The target is a bacterial cysteine methyltransferase.

Target sequence: MKTEHHSTLHQRIFDLVEAIPAGKVATYGQIGAIVGGCSGRIVGFALASLRYTEDRQVPWQRVINRQGKISLTGPDAALQRALLEDEGVRFDTEGVIDLAEFGWKT

Starting binder sequence: MPTAEELVRALAEFMKEKVEDREYLREALRAARERLADLDDDDAGFAIQKSEAGYLILDILHEYRDEIRERYGEDAEDVLFENFDEFVELLLQ

This is the structural model for those sequences.
């Protein structure tokens, strides 16, 4: 029998991201710092690996950059924005989320 | 007992053996790095999440995860991700 195995580091990242409440956001660096032993780049890799997670729904949309912005453009950025807006997160006219209002306090 | 550096080096060689087109992987890694050149770590994290280089690496790691664990240990992927920047540098050599 097969189980989906992510690395222990990835599992710690996923557990933390799942703890972000709906309507709140955290930065890649914030997640990496709390988990320890990883950078925001590694958090990004962990979230990319979710394509192999059949029965785990990690709210990857709640992770954004330090400027309060979605970094990518195009359809992936539009999806992330739509998901966050459905959760009540607001973007200003420059596409910035107010981290004082929506940032996750741990 | 291998050091983390020795293990990451072995995993880089494993990746090179398994990828169908090593130069394509290097080109994708260079493109991702170039796109990310002036981004801070937070921006790079999200951009890597959706990059061609990220998909290539993760596809191989997923396809061969049982072999990797058997050959290099149950924690090999943890070591790799904890030392990911060195891993990428080795792939670009």
């Amino acid at each position: 029998m097969k189980t989906e195995h992510h690395s222990t580091l990835h599992q710690r990242i996923f557990d933390l991201v799942e703890a972000i409440p709906a309507g709140k956001v955290a930065t890649y660096g914030q997640i990496g710092a709390i988990v320890g032993g990883c950078s925001g780049r590694i958090v990004g890799f962990a979230l990319a690996s979710l394509r192999y997670t059949e029965d785990r729904q990690v709210p990857w949309q709640r992770v954004i950059n330090r400027q309060g912005k979605i970094s990518l453009t195009g359809p992936d950025a539009a999806l992330q924005r739509a998901l966050l807006e459905d959760e009540g997160v607001r973007f200003d006219t420059e596409g910035v989320i107010d981290l004082a209002e929506f940032g996750w306090k741990t | 007992m291998p050091t983390a550096e020795e293990l990451v080096r072995a995993l880089a060689e494993f990746m090179k053996e398994k990828v169908e087109d090593r130069e394509y992987l290097r080109e994708a890694l260079r493109a991702a790095r170039e796109r990310l050149a002036d981004l801070d770590d937070d921006d790079a994290g999200f951009a890597i999440q959706k990059s061609e280089a990220g998909y290539l690496i993760l596809d191989i790691l997923h396809e061969y995860r049982d072999e990797i664990r058997e050959r290099y240990g149950e924690d090999a992927e943890d070591v790799l991700f904890e030392n990911f920047d060195e891993f990428v540098e080795l792939l670009l050599q």

All structures and binding effects here are computed predictions that only experiments could confirm.

## Design 1: Positions 81 and 82

With Phe81Leu and Glu82Arg in helix 5, the binder ranked better than the starting design. Phe81 had only grazed target Ile42, whereas Leu81 nestled against target Leu9, His10, Ile42 and Phe45. Glu82 had no steady contact, and Arg82 sat near the like charge of target Arg12. Leucine's fit to this largely hydrophobic patch seems the likelier benefit, though neither mutation was tested alone. This design became the template, the best so far and the base for further mutations.

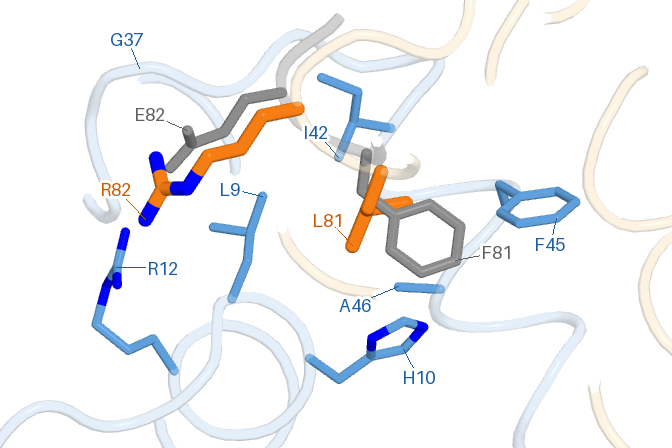
Phe81Leu and Glu82Arg near target Leu9, Arg12, Ile42 and Phe45, with old side chains gray, new ones orange and target residues blue. Throughout, dashed lines are the polar contacts of just the one model drawn; only those that persist from model to model count as bonds in the text.

## Design 2: Positions 43, 45 and 81

Asp43Glu, Gly45Lys and Leu81Val together ranked far worse, and the binder could not be placed reliably. In the template, Asp43 hydrogen-bonded to target Asn65, and Gly45 lay close to target Tyr28, Gly40, Arg41 and Gly44. A lysine there might crowd the surface and repel Arg41, while valine might underfill the patch that Leu81 covered.

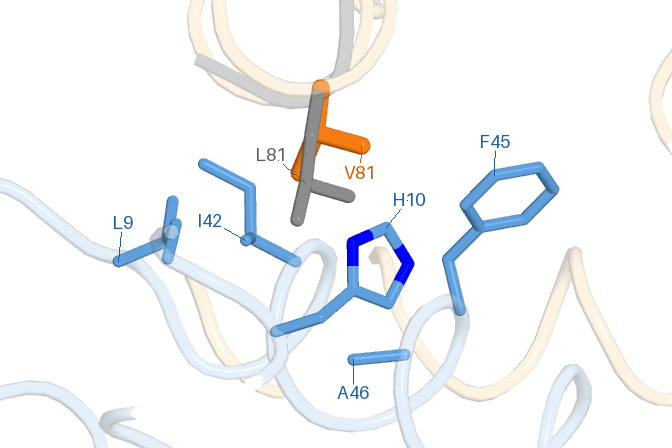
Leu81Val laid onto the template's pose, near target Leu9, His10, Ile42 and Phe45.

## Design 3: Positions 27, 47, 49 and 78

Glu27Ala, Ala47Pro, Gln49Met and Asp78Glu raised predicted affinity and gave a new template. In helix 3, Pro47 rested on target Ser71 and Leu72, where alanine had made no lasting contact. Gln49 had hydrogen-bonded to target Tyr28, while the nonpolar Met49 lay against target Phe45 and Ala48. Glu78 touched target Thr8 and Leu9 without aspartate's bond to the Leu9 backbone, and position 27 stayed off the interface. Added hydrophobic packing may have helped, but the pose also shifted, and no single mutation can take the credit.

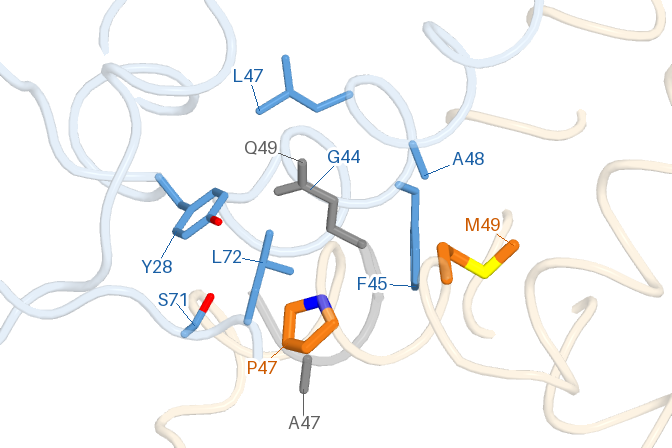
Gln49Met and Ala47Pro with target Tyr28, Phe45, Ala48, Ser71 and Leu72.

## Design 4: Position 40

Asp40Tyr alone ranked far lower than the template. This loop aspartate had formed a salt bridge with target Arg66; tyrosine instead made a hydrogen bond through its backbone to target Arg41. The pose moved, and binder Asp42, Pro47 and Lys50 lost contacts, suggesting that the charge pair helped hold helix 3 in place.

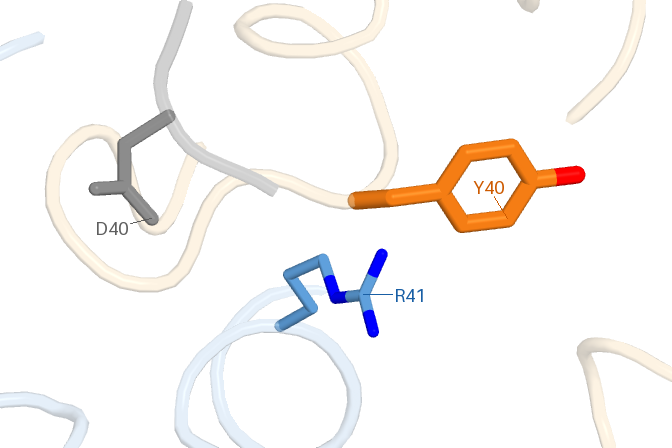
Asp40Tyr beside target Arg41, with the old binder laid onto the new pose.

## Design 5: Positions 47, 48 and 82

After Pro47His, Ile48Glu and Arg82His, predicted affinity fell sharply. His47 added a hydrogen bond to the backbone of target Ser71, and Glu48 gained a salt bridge with target Arg41. His82 kept the bond Arg82 now made to the backbone of target Gly37, but leaned on target Ile42 instead of Leu9. Elsewhere, binder Asp42 and Leu81 lost contacts. Perhaps the new polar pairs did not repay those losses and the cost of shedding water.

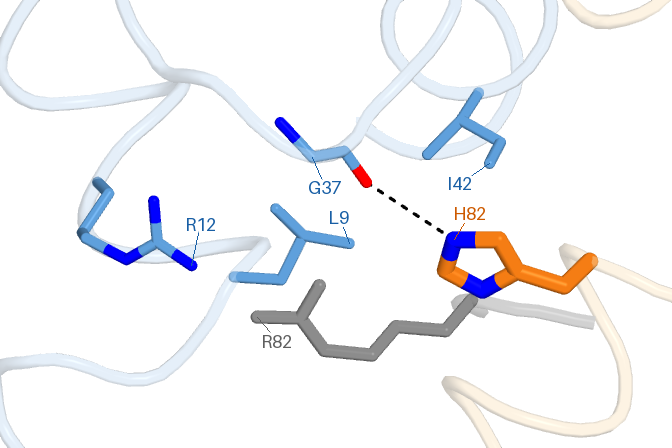
Arg82His with target Leu9, Arg12, Gly37 and Ile42.

## Design 6: Position 35

Arg35Ile ranked higher and was carried into the template. Neither residue at this helix 2 position made steady contact with the target. Elsewhere, binder Asp41 gained a salt bridge with target Arg41 and the backbone of binder Leu58 bonded to target Tyr52, while binder Lys50 and Leu81 lost some packing. The effect may have been indirect, since local contacts do not explain it.

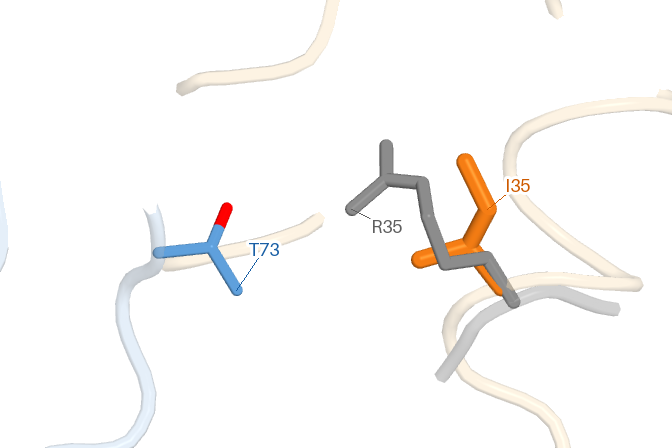
Arg35Ile with target Thr73.

## Design 7: Positions 35, 41 and 51

Combining the reversal Ile35Arg with Asp41Pro and Ser51Thr gave a design that ranked worse. Proline gave up Asp41's salt bridge and only brushed target Arg41, while positions 35 and 51 had no steady contact before or after. Either the lost charge pair or the undoing of the previous gain could have contributed.

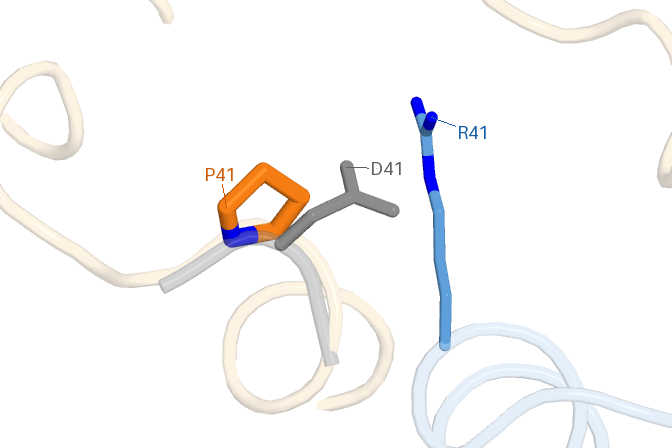
Asp41Pro beside target Arg41.

## Design 8: Position 90

Leu90Phe lowered predicted affinity. Neither side chain at this helix 5 site engaged the target, although binder Pro47 lost touch with target Leu72. The larger ring may have disturbed the binder's own packing, but the contacts offer no direct explanation.

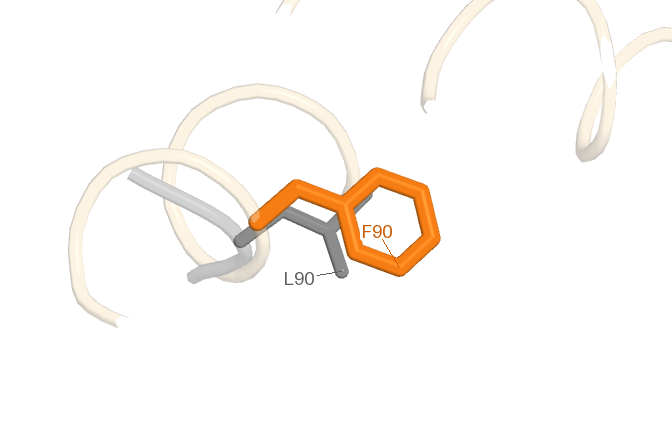
Leu90Phe, with no target residue close enough to draw.

## Design 9: Position 78

The charge reversal Glu78Arg ranked far worse. Glu78 had rested against target Leu9, but arginine found no stable partner, and binder Leu58 came away from target Ala48. A positive charge may be unwelcome at this spot, beside the target helix that carries Arg12, though the contact changes were modest for so large a drop.

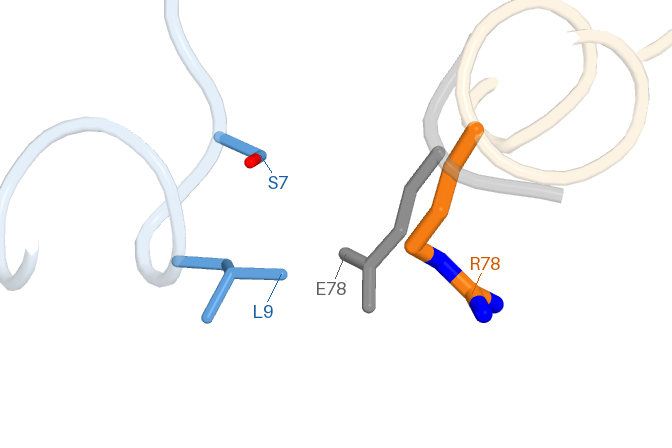
Glu78Arg with target Ser7 and Leu9.

## Design 10: Positions 48 and 84

Ile48Val and Phe84Leu trimmed two hydrophobic side chains, and predicted affinity fell steeply. Valine lost isoleucine's light touch on target Phe45. Leu84 still reached Phe45 and also met target Arg41, but offered no aromatic ring. Binder Leu58 and Leu81 gained contacts while Asp42, Pro47 and Met49 lost some. The smaller pair may have covered target Phe45 less well.

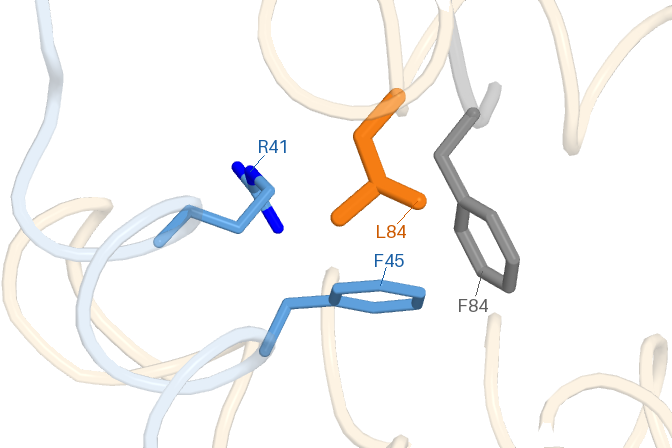
Phe84Leu with target Arg41 and Phe45.

## Design 11: Position 26

Arg26Lys ranked about the same and was not adopted. The swap preserved a positive charge on helix 2, where neither residue made a lasting contact with the target.

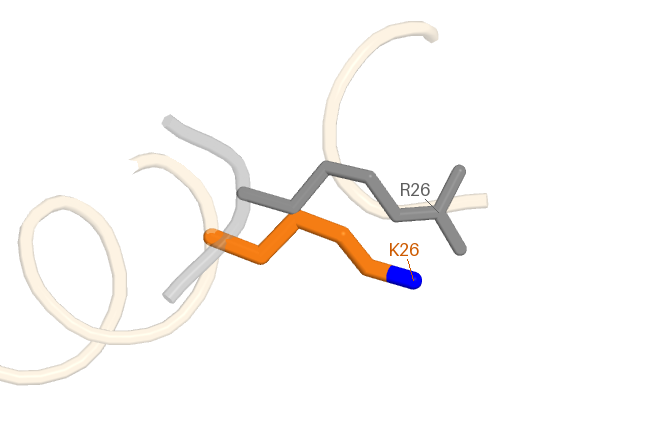
Arg26Lys, with no target residue near enough to show.

## Design 12: Positions 41, 51 and 55

With Asp41Pro, Ser51Thr and Tyr55Lys, predicted affinity rose, and all three entered the template. In helix 4, Tyr55 had lain against target Arg51, whereas lysine only skimmed Arg51 and Tyr52. Pro41 again gave up the salt bridge to target Arg41, Thr51 stayed out of contact, and binder Lys50 moved from target Leu72 to Asp76.

Design 7 shared two of these mutations and ranked worse, so the difference lay in adding Lys55, keeping Ile35, or both. The contacts do not readily explain the gain.

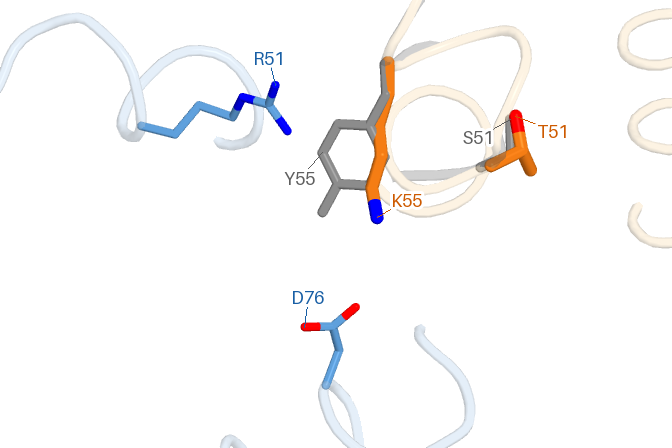
Tyr55Lys and Ser51Thr with target Arg51 and Asp76.

## Design 13: Positions 42, 55, 58 and 84

Asp42Lys, Lys55Glu, Leu58Phe and Phe84Leu ranked far lower, with no dependable binding pose. Asp42 had sat on target Gly40 and shared a backbone hydrogen bond with target Arg41, whose charge could repel a lysine. Leu58 had fitted against target Ala48 and Tyr52, where phenylalanine might be too bulky. The mutations at 55 and 84 could also have contributed.

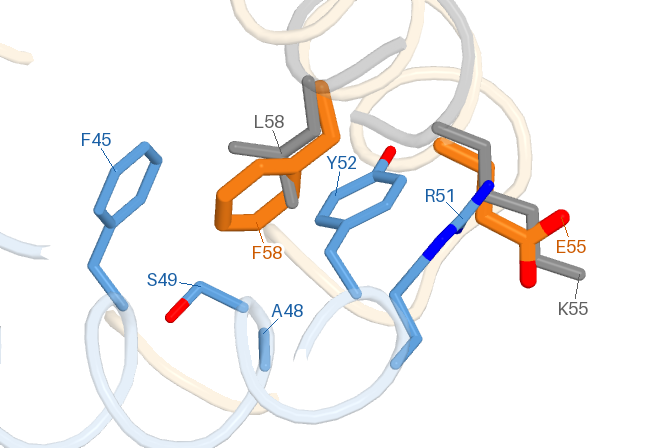
Leu58Phe and Lys55Glu with target Phe45, Ala48, Arg51 and Tyr52.

## Design 14: Positions 43 and 62

Asp43Asn with His62Gln caused a large fall in predicted affinity and left the pose uncertain. In the template, Asp43 lay against target Asn65 and Arg66, hydrogen-bonding to the Arg66 backbone, and His62 rested on target Tyr52. Asparagine keeps aspartate's size without its charge, and glutamine lacks histidine's ring; either loss may have mattered.

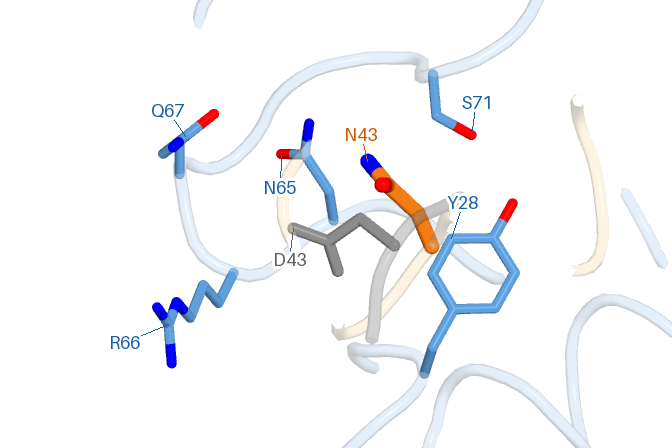
Asp43Asn with target Tyr28, Asn65, Arg66 and Ser71.

## Design 15: Positions 1, 26 and 38

Met1Ser, Arg26Lys and Asp38Gly left the ranking essentially unchanged, and the template stayed as it was. These loop and helix 2 positions had no steady target contact in either version.

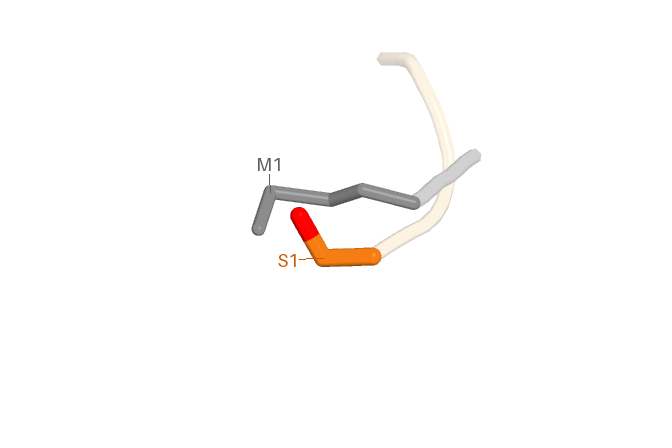
Met1Ser, with no target residue within drawing range.

## Design 16: Positions 40, 42, 43 and 46

The design carrying Asp40Arg, Asp42Asn, Asp43Glu and Phe46Asp ranked far worse, and no reliable pose emerged. Phe46 had been surrounded by target Tyr28, Gly44, Leu47, Ala48, Trp60 and Leu72, a hydrophobic pocket likely to disfavor a charged aspartate. Arg40 also put a positive charge where Asp40 had paired with target Arg66. With the other two aspartates changed as well, the causes cannot be separated.

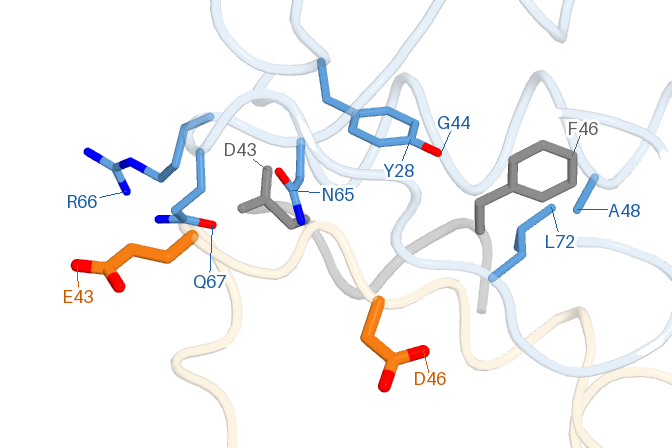
Phe46Asp and Asp43Glu laid onto the template's pose, near target Tyr28, Asn65, Arg66 and Leu72.

## Design 17: Positions 42, 45 and 78

Asp42Ile, Gly45Ala and Glu78Tyr sent predicted affinity far down. Ile42 still touched target Gly40 but lacked the backbone bond to Arg41. Ala45 pressed more closely than glycine on target Arg41, Gly44 and Phe45. Tyr78 reached target His6, Leu9, Gly37 and Ile42, where glutamate had only grazed Leu9.

Meanwhile, binder Asp43 and Arg82 lost hydrogen bonds to the target backbone, and binder Lys50 lost its salt bridge with target Asp76. The extra bulk may have displaced interactions worth more than those it added.

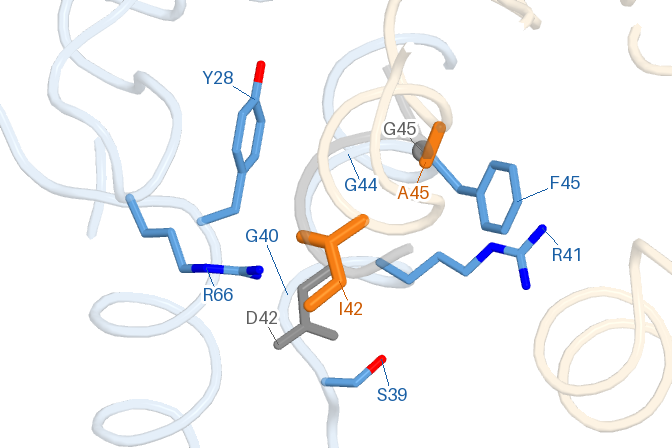
Asp42Ile and Gly45Ala with target Gly40, Arg41, Gly44 and Phe45.

## Design 18: Positions 35 and 38

Ile35Arg with Asp38Gly ranked about level with the template and was not kept. Neither position engaged the target, though binder Phe84 gained contact with target Arg41. The advantage of Ile35 in design 6 may therefore depend on the surrounding sequence.

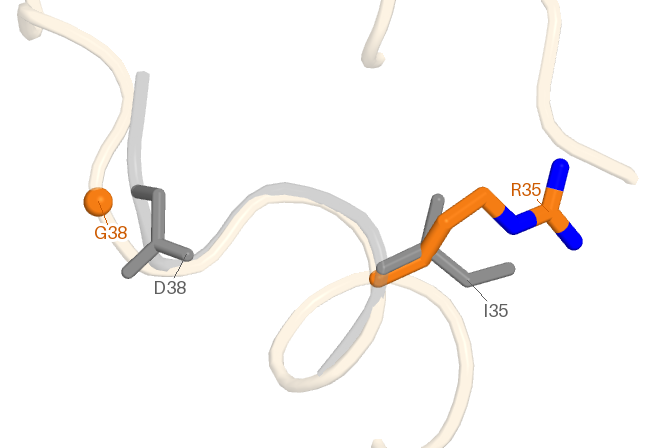
Ile35Arg and Asp38Gly, with no target residue close enough to appear.

## The best design

Design 12 was the best overall and ranked far better than the start. It carried Glu27Ala, Arg35Ile, Asp41Pro, Ala47Pro, Gln49Met, Ser51Thr, Tyr55Lys, Asp78Glu, Phe81Leu and Glu82Arg.

Final binder sequence: MPTAEELVRALAEFMKEKVEDREYLRAALRAAREILADLDPDDAGFPIMKTEAGKLILDILHEYRDEIRERYGEDAEEVLLRNFDEFVELLLQ

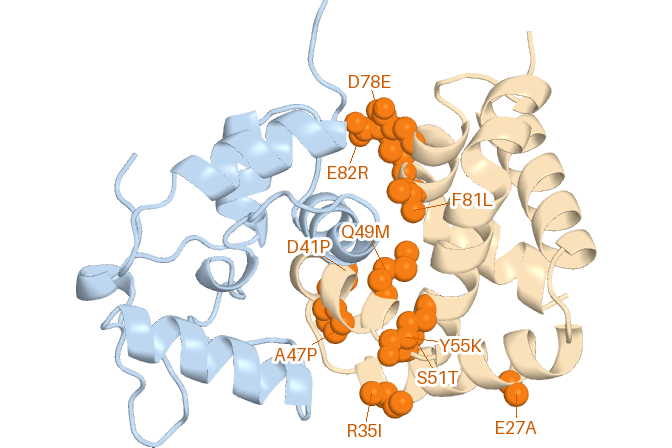
The final complex, with the target pale blue, the binder pale orange and side chains that differ from the start as orange spheres.

## What this target wants

The predictions favor a hydrophobic center. In the confidently modelled final complex, binder Phe46 filled the pocket around target Tyr28, Trp60 and Leu72, with binder Pro47 alongside. Binder Ile48, Met49, Leu81 and Phe84 gathered around target Phe45, while binder Leu58 and His62 lay against target Tyr52.

Around that center, they favor acidic side chains facing the target's arginines: binder Asp40 with Arg66, Asp59 with Arg51, and Asp85 with Arg41. Binder Lys50 paired with target Asp76, and binder Arg82 bonded to the backbone of target Gly37. Binder Asp42 and Asp43 also look worth keeping, since every design that altered either ranked far worse, although always with other mutations present.

The clearest things to avoid are Asp40Tyr, Glu78Arg and, less severely, Leu90Phe, each of which lowered predicted affinity alone. Combined mutations also argue against charges at binder positions 45 and 46, and against shrinking the final side chains around target Phe45. Extra contacts did not guarantee a higher rank: the predictions favor packing that leaves the acidic residues at 40, 42 and 43 in place.